# Side-chain changes in a minibinder against coenzyme PQQ synthesis protein D

The target was coenzyme PQQ synthesis protein D from Candidatus Jettenia.

Target sequence: MIVKSKFPCRDEQCMWRVVENEAIIFSEEGQWLHQLNDMGTEIWNMCDGTLNFTEITDKICDKFDVEREVAEADIQSFIDELSKKGLITLKE

Starting binder sequence: GYHIYRLKNGSEDEVMIFPEGALVTYKFSKGNIELVYEKIAEILKKPISAKEQEEEIRRLLKEYQ

Predicted starting complex, target first:
Amino acid sequence: MIVKSKFPCRDEQCMWRVVENEAIIFSEEGQWLHQLNDMGTEIWNMCDGTLNFTEITDKICDKFDVEREVAEADIQSFIDELSKKGLITLKE
Amino acid sequence: GYHIYRLKNGSEDEVMIFPEGALVTYKFSKGNIELVYEKIAEILKKPISAKEQEEEIRRLLKEYQ
């Protein structure tokens, strides 16, 4: 509920590059490299602090043939994982 | 689990799976991660196209997996 109004924003300390529609993200503070698939990269590109959860879901449902309830759950799960790994912050 | 996402107007060998498998995390040894960072920084400074940089980075990561 509250997550829906928040704006996912890529952490400024992350270095990243998109290769063939798949993002590669580096954590300077650890020994970690994160690779996103094409769908994860679509969402990562939207996590620029300008779109809230609902707006991200709208854009995914506009682009892909998917039921909204399915997309909402999937996107929520993915954004939570990015946040837990410190790759994004959730802003007001 | 995961779902298969199809573009509404795309050619449809182009499917995307989500959310399981959308994020893969690798831990490198301290020596390897520093070397990978240095090599990526070098690639990004090359006077070549972004696509060529991306191809070199992919080859590099495949080598160090």
């Amino acid at each position: 509920m509250i997550v829906k109004s928040k704006f996912p924003c890529r952490d400024e300390q992350c270095m990243w590059r998109v290769v063939e529609n798949e993002a590669i993200i580096f954590s300077e503070e650890g020994q970690w490299l994160h690779q996103l698939n094409d769908m994860g990269t679509e969402i990562w590109n939207m996590c620029d602090g300008t779109l809230n959860f609902t707006e991200i879901t709208d854009k995914i449902c506009d682009k892909f043939d998917v039921e909204r309830e399915v997309a909402e759950a999937d996107i929520q799960s993915f954004i939570d994982e990015l946040s837990k790994k410190g790759l994004i912050t959730l802003k007001e | 689990g995961y779902h298969i996402y199809r573009l509404k107007n795309g050619s449809e060998d182009e499917v995307m799976i989500f959310p399981e498998g959308a994020l893969v995390t690798y831990k490198f040894s301290k020596g390897n991660i520093e070397l990978v960072y240095e090599k990526i920084a070098e690639i990004l400074k090359k006077p070549i196209s972004a696509k060529e940089q991306e191809e070199e980075i992919r080859r590099l990561l495949k080598e160090y997996q």

All structures and binding effects described here came from computation rather than measurement.

## 1. I33V + E54F + R58E

The first candidate altered the binder's two helices, where I33 touched target Q31, E54 touched target V18 and V19, and R58 lay against target V19 and formed a salt bridge with E20. The computed call was no appreciable difference, so the starting design remained the parent. Binder V33 added target G30, and F54 met target V19, I24 and Q35, while E58 only grazed Q35. New hydrophobic packing may have offset the lost salt bridge.

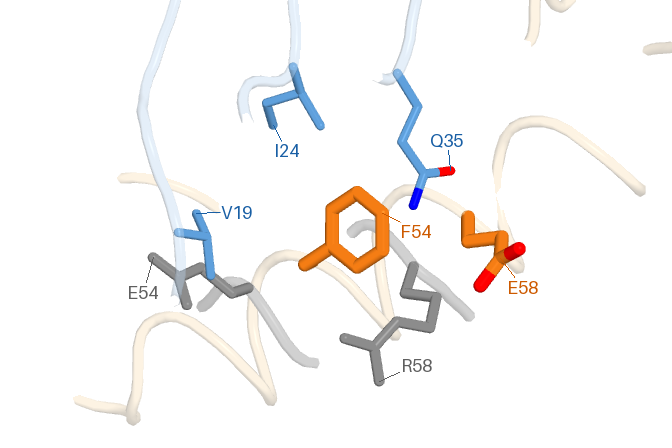
E54F + R58E near target V19, I24 and Q35, with the old binder laid onto the new pose (old side chains gray, new ones orange, target residues blue). Dashes in these pictures mark polar contacts in a single prediction; the text follows the consensus of the predictions, so the two can differ.

## 2. F18L

Binder F18, on the second strand, sat among target M39, I43, D74, I75 and F78. According to the prediction, the F18L variant bound about as well as the parent, which was retained. Leucine reached the same residues, suggesting that this largely hydrophobic pocket did not require an aromatic ring.

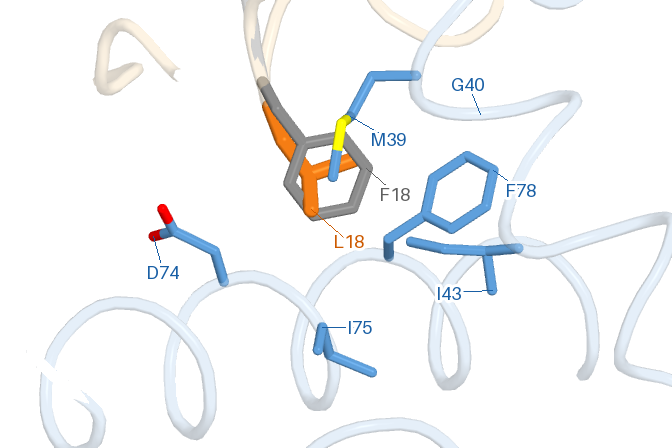
F18L among target M39, G40, I43, D74, I75 and F78.

## 3. M16F + P19Q + F28Y

On the binder's second strand, M16 touched target D38, M39 and F64. In its loops, P19 rested on target D74, while F28 touched target L33 and shared a backbone hydrogen bond with Q31. Predicted binding deteriorated after these changes, and they were discarded. The candidate could not be placed reliably on the target, so no contacts were available to explain the loss.

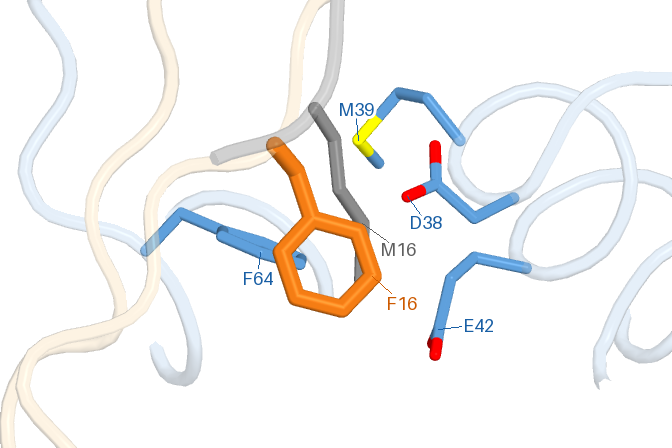
M16F beside target D38, M39, E42 and F64.

## 4. K27P + I33P

Binder K27, on the third strand, lay against target W32, and I33, on the first helix, against target Q31. Our model estimated that K27P + I33P boosted binding, and this candidate became the parent.

Binder P27 stayed on target W32, whereas P33 met target M15 and F26. Target F26 also gained binder F28 and V36 as neighbours and lost I40. Proline restricts the backbone and may have settled the helix against this hydrophobic patch, although neither change was tested alone.

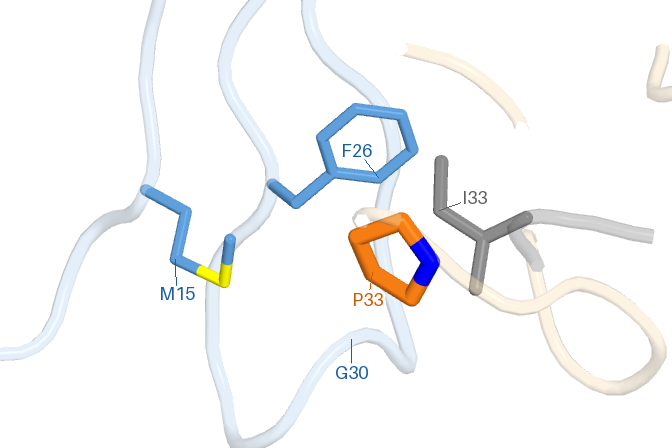
I33P near target M15, F26 and G30, with the old binder laid onto the new pose.

## 5. Y5H + A22L

Binder Y5, on the first strand, touched target M39, I60, F64, V66 and A71 and hydrogen-bonded to D74. Binder A22, in a loop, touched target F78 and paired with the backbone of N37. Predicted binding after Y5H + A22L was about the same, and neither was kept. Histidine merely brushed target D65, while leucine added target M39 and G40. A gain at one site may have masked a loss at the other.

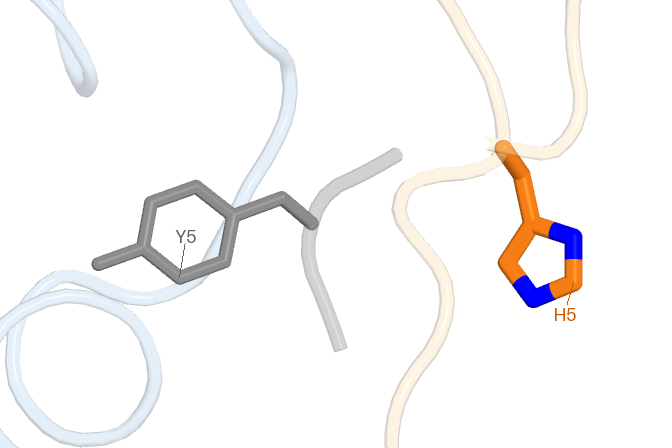
Y5H, with the old binder laid onto the new pose and no target residue near enough to draw.

## 6. Y37F

Binder Y37, on the first helix, contacted target M15, W16, R17 and F26 and hydrogen-bonded to the backbone of I24. For Y37F, the predicted outcome was a large gain of affinity, and the change was carried forward.

Phenylalanine gave up the hydrogen bond but packed against target I24 as well as the earlier partners. Binder I40 now reached target L33, and binder F28 formed a backbone hydrogen bond with target W32. A buried hydroxyl must shed its water, so removing it may have eased packing in this particular parent.

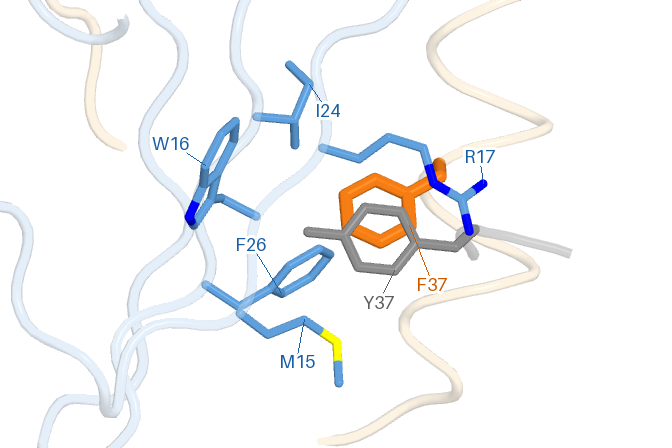
Y37F among target M15, W16, R17, I24 and F26.

## 7. I17D + E54N

Binder I17, on the second strand, hydrogen-bonded through its backbone to target N37, while binder E54 no longer had a consistent partner. The computed call was far worse binding, and the parent stood.

Aspartate kept the backbone bond and asparagine reached target E20. However, binder Y26 lost its packing against target L33 and its hydrogen bond to Q35, and binder F28 lost its backbone bond to target W32. Aspartate suits strands poorly and may have disturbed the sheet, but its effect was not isolated.

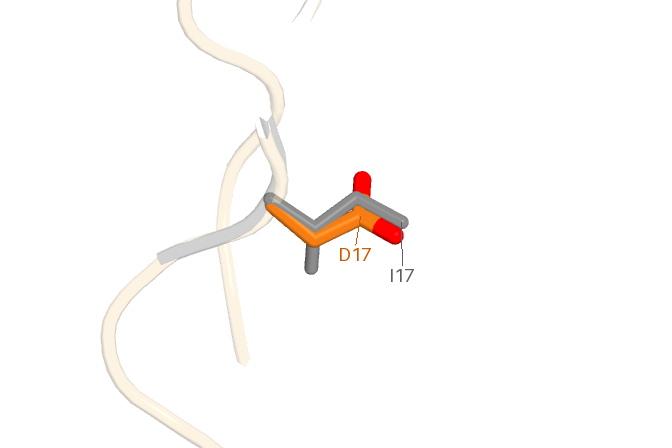
I17D, with no target residue close enough to be shown.

## 8. P19E

Binder P19 touched target D74 from the loop following the second strand. According to the prediction, the P19E variant bound far worse than the parent, and it was dropped. Glutamate found no stable partner, and the hydrogen bond from binder Y26 to target Q35 disappeared, as did a salt bridge from binder E34 to target R17. Repulsion by the acidic target D74 was a plausible cause.

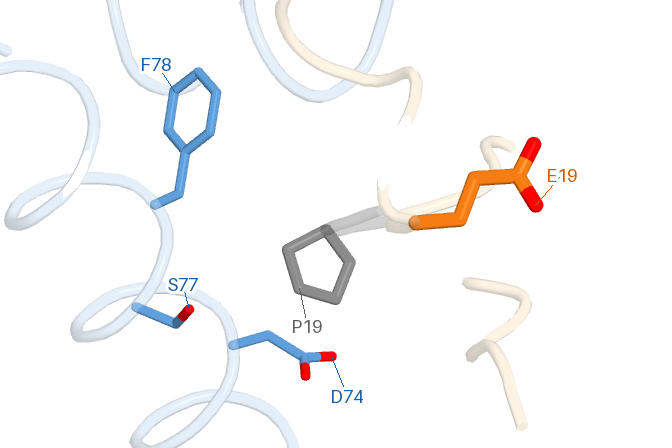
P19E near target D74, S77 and F78.

## 9. A22S

Binder A22 lay against target F78 and made a backbone hydrogen bond with N37. Modelled binding after A22S remained comparable, and the parent was unchanged. Serine preserved both interactions and added none, so the site apparently accommodated a small hydroxyl without profiting from it.

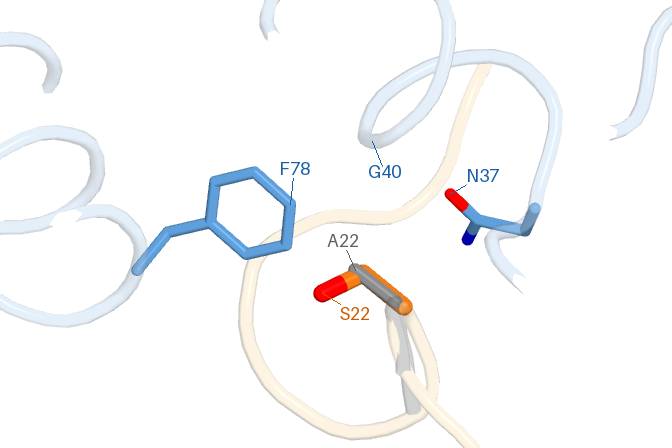
A22S beside target N37, G40 and F78.

## 10. I17D + Y26F + Q53R

Binder I17 bonded through its backbone to target N37. Binder Y26, on the third strand, paired with target L33 and hydrogen-bonded to Q35, while Q53, on the binder's second helix, had no lasting contact. Our model estimated that the combination diminished binding, and it was set aside.

The backbone bonds survived and arginine grazed target E22, but the new phenylalanine lacked the hydroxyl to bond with target Q35. Either that loss or the strand aspartate, now present in two weaker candidates, could have been responsible.

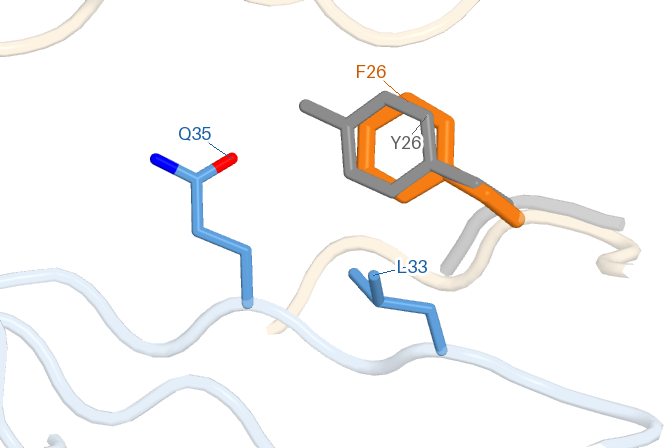
Y26F beside target L33 and Q35.

## 11. A22S + L23I + Y64L

Binder A22 contacted target N37 and F78, and L23, opening the third strand, touched target L36 and K85. Binder Y64, on the second helix, had no regular target partner. Predicted binding after A22S + L23I + Y64L was stronger, and all three entered the parent.

Isoleucine added target F78 and E81, serine kept the alanine's contacts, and binder L64 remained unengaged. Because A22S alone had been neutral, the wider packing of a strand-favoring isoleucine was a plausible explanation, though an indirect effect of Y64L could not be excluded.

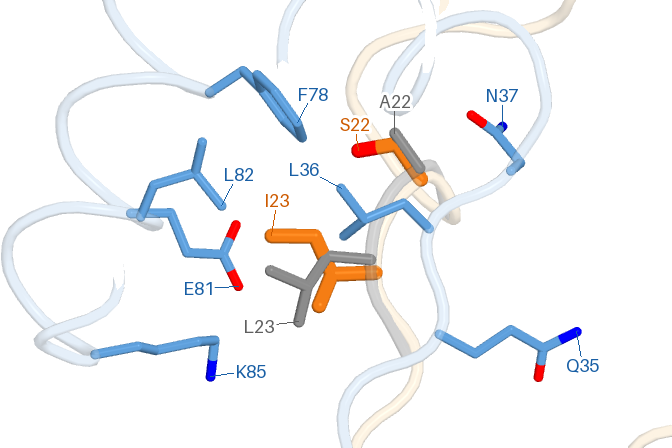
L23I + A22S near target L36, N37, F78, E81 and K85.

## 12. L7Q + F18M + P19K

Binder L7, in a loop, touched target K63 and F64, F18 occupied the pocket around target M39 and F78, and P19 met target D74. The predicted outcome was essentially no change in affinity, and the parent was kept.

Glutamine retained both partners, methionine held the pocket except for target I75, and lysine made no persistent contact. The contrast with P19E suggested that negative charge had mattered more than losing proline, although the accompanying changes blurred the comparison.

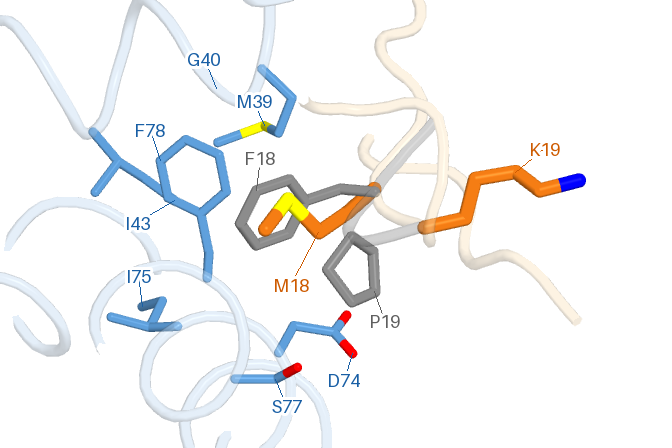
F18M + P19K near target M39, I43, D74, I75 and F78.

## 13. M16L

Binder M16 rested against target D38, M39 and F64. For M16L the computed call was no real difference, and it was not adopted. Leucine touched the same residues, presumably supplying a similar nonpolar surface.

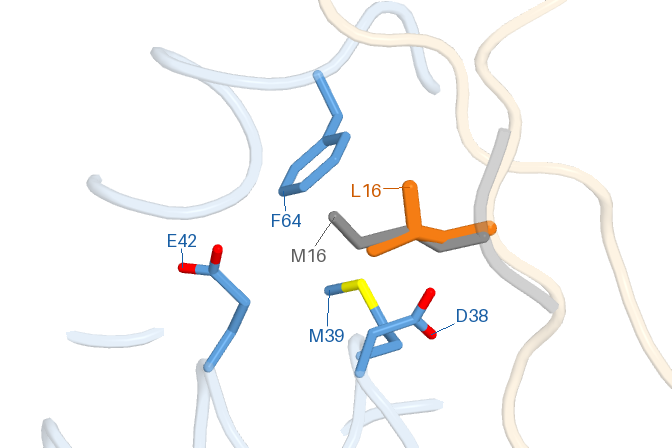
M16L beside target D38, M39, E42 and F64.

## 14. I40F

Binder I40, on the first helix, contacted target I24 and L33. According to the prediction, the I40F variant bound much like the parent, which stayed in place. The ring kept both contacts and extended to target Q35, so there seemed to be room for extra bulk but little reward for it.

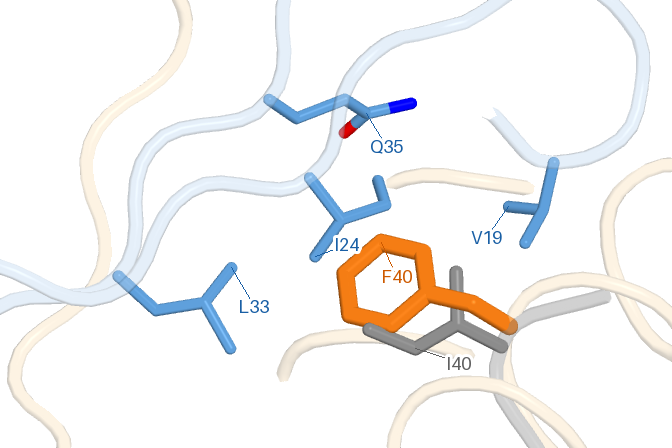
I40F among target V19, I24, L33 and Q35.

## 15. S22L + K45R

Binder S22 contacted target N37 and F78, and K45, on the first helix, touched target E20. Predicted binding after S22L + K45R deteriorated, and both were rejected.

Leucine added target M39 and arginine formed a salt bridge with target E20, yet binder I17 lost its bond to target N37 and binder P19 left target D74. Leucine may have crowded the loop. The same I17 bond had vanished in the neutral fifth candidate, however, so that loss alone did not explain the result.

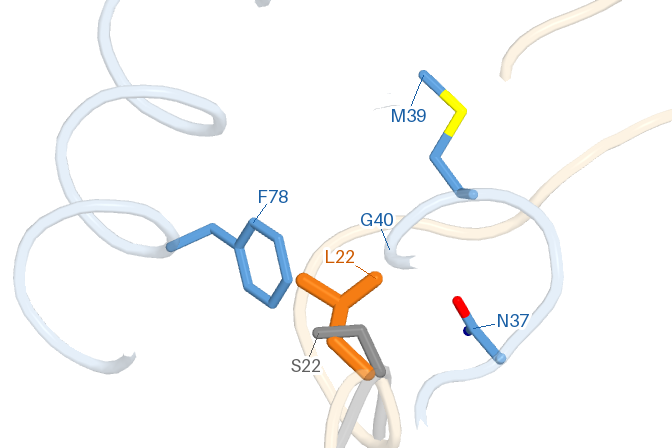
S22L near target N37, M39, G40 and F78.

## 16. H3R + P33R + I57L

Binder H3, on the first strand, touched target V70 and hydrogen-bonded to D74. In the binder's helices, P33 lay against target M15 and F26, and I57 grazed target Q35. Our model estimated that these changes diminished binding, and none was kept.

Each new residue retained its neighbours, and binder R3 formed a salt bridge with target D74, but binder F28 and I40 both lost target L33. Removing the proline may have shifted the helix and adjoining loop, though the three effects could not be separated.

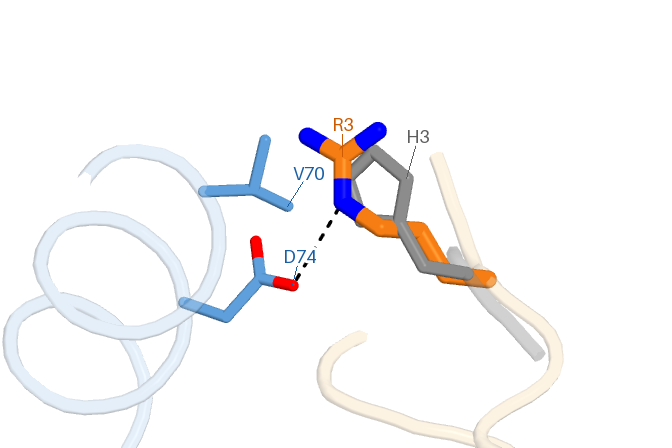
H3R beside target V70 and D74.

## 17. M16Y

This candidate again replaced binder M16, the neighbour of target D38, M39 and F64. Computed binding after M16Y was about the same, and methionine was retained. Tyrosine made the same contacts, suggesting that this site accepted aromatic as well as aliphatic side chains.

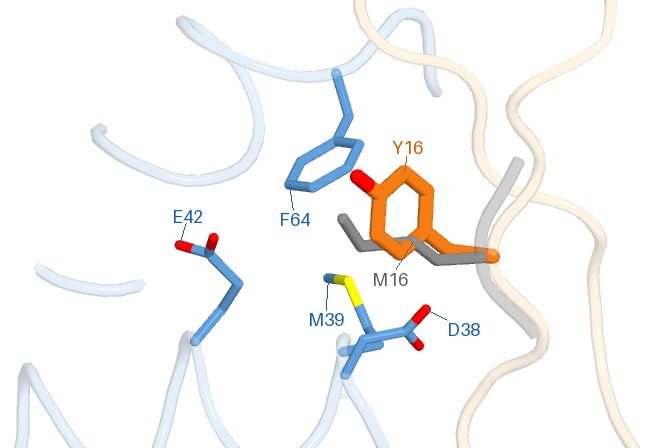
M16Y beside target D38, M39, E42 and F64.

## 18. F37Y

Binder F37 sat among target M15, W16, R17, I24 and F26, and F37Y restored the starting residue. The predicted outcome was no clear change in affinity, so phenylalanine stayed. Tyrosine lost only target M15. The contacts did not explain why reversing a large gain cost so little; the benefit may have depended on the surrounding sequence, which had since changed.

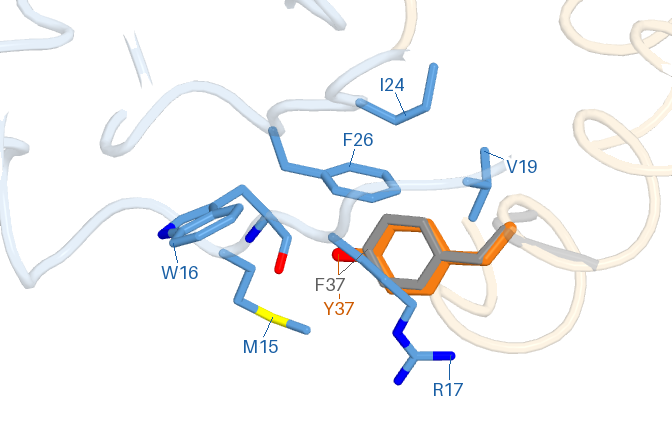
F37Y among target M15, W16, R17, V19, I24 and F26.

## 19. S22F + P27W

Binder S22 contacted target N37 and F78, and binder P27 rested on target W32. The computed call for S22F + P27W was far worse binding, and the parent stood. Phenylalanine added target E81 and tryptophan added target Q31, while binder H3 lost its packing against target D74. Crowding in the loop or loss of the proline's constraint may have outweighed the new contacts.

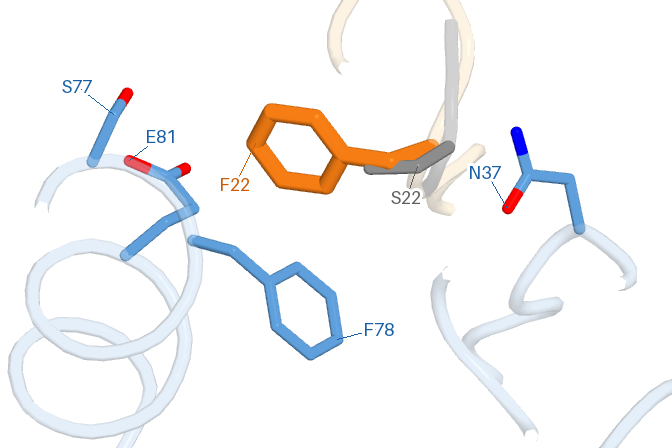
S22F near target N37, S77, F78 and E81.

## The final design and what the predictions favored

The best design was candidate 11, carrying A22S + L23I + K27P + I33P + Y37F + Y64L. It was predicted to bind far better than the starting design, with a confidently modelled interface.

Final binder sequence: GYHIYRLKNGSEDEVMIFPEGSIVTYPFSKGNPELVFEKIAEILKKPISAKEQEEEIRRLLKELQ

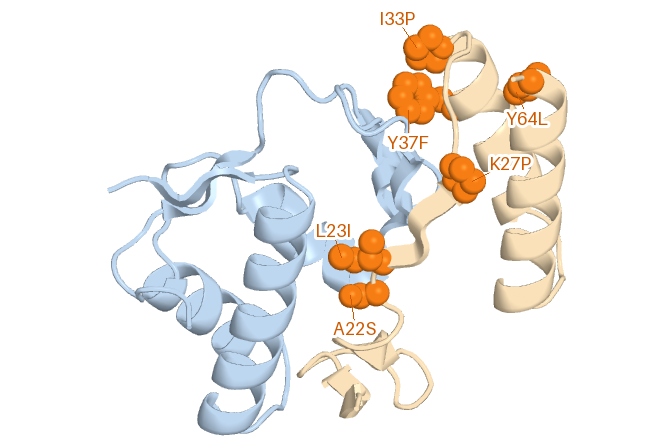
The final complex, with the target pale blue, the binder pale orange and side chains differing from the start as orange spheres.

The predictions favored a binder whose residues 22, 24, 26 and 28 paired through their backbones with target N37, Q35, L33 and Q31, flanked by hydrophobic packing. On one side, binder position 18 filled the pocket around target M39 and F78, with phenylalanine or leucine serving equally, and binder I23 reached target L36 and F78. Binder position 16 accepted methionine, leucine or tyrosine. Binder H3 and Y5 hydrogen-bonded to target D74, and R6 and K8 to the target backbone at D65 and K63, though none was tested alone.

On the other side, the favored binder combined prolines at 27 and 33 with an aromatic ring at 37 against target I24 and F26. It kept a hydrophobic residue at 40 against target L33 and a tyrosine at 26 bonded to target Q35.

The predictions most clearly disfavored glutamate at binder position 19, beside target D74. On evidence from combined changes only, they also argued against aspartate at binder position 17, bulky residues at 22, and replacing the proline at 27 or 33. Added salt bridges or larger side chains were not in themselves enough to improve predicted binding.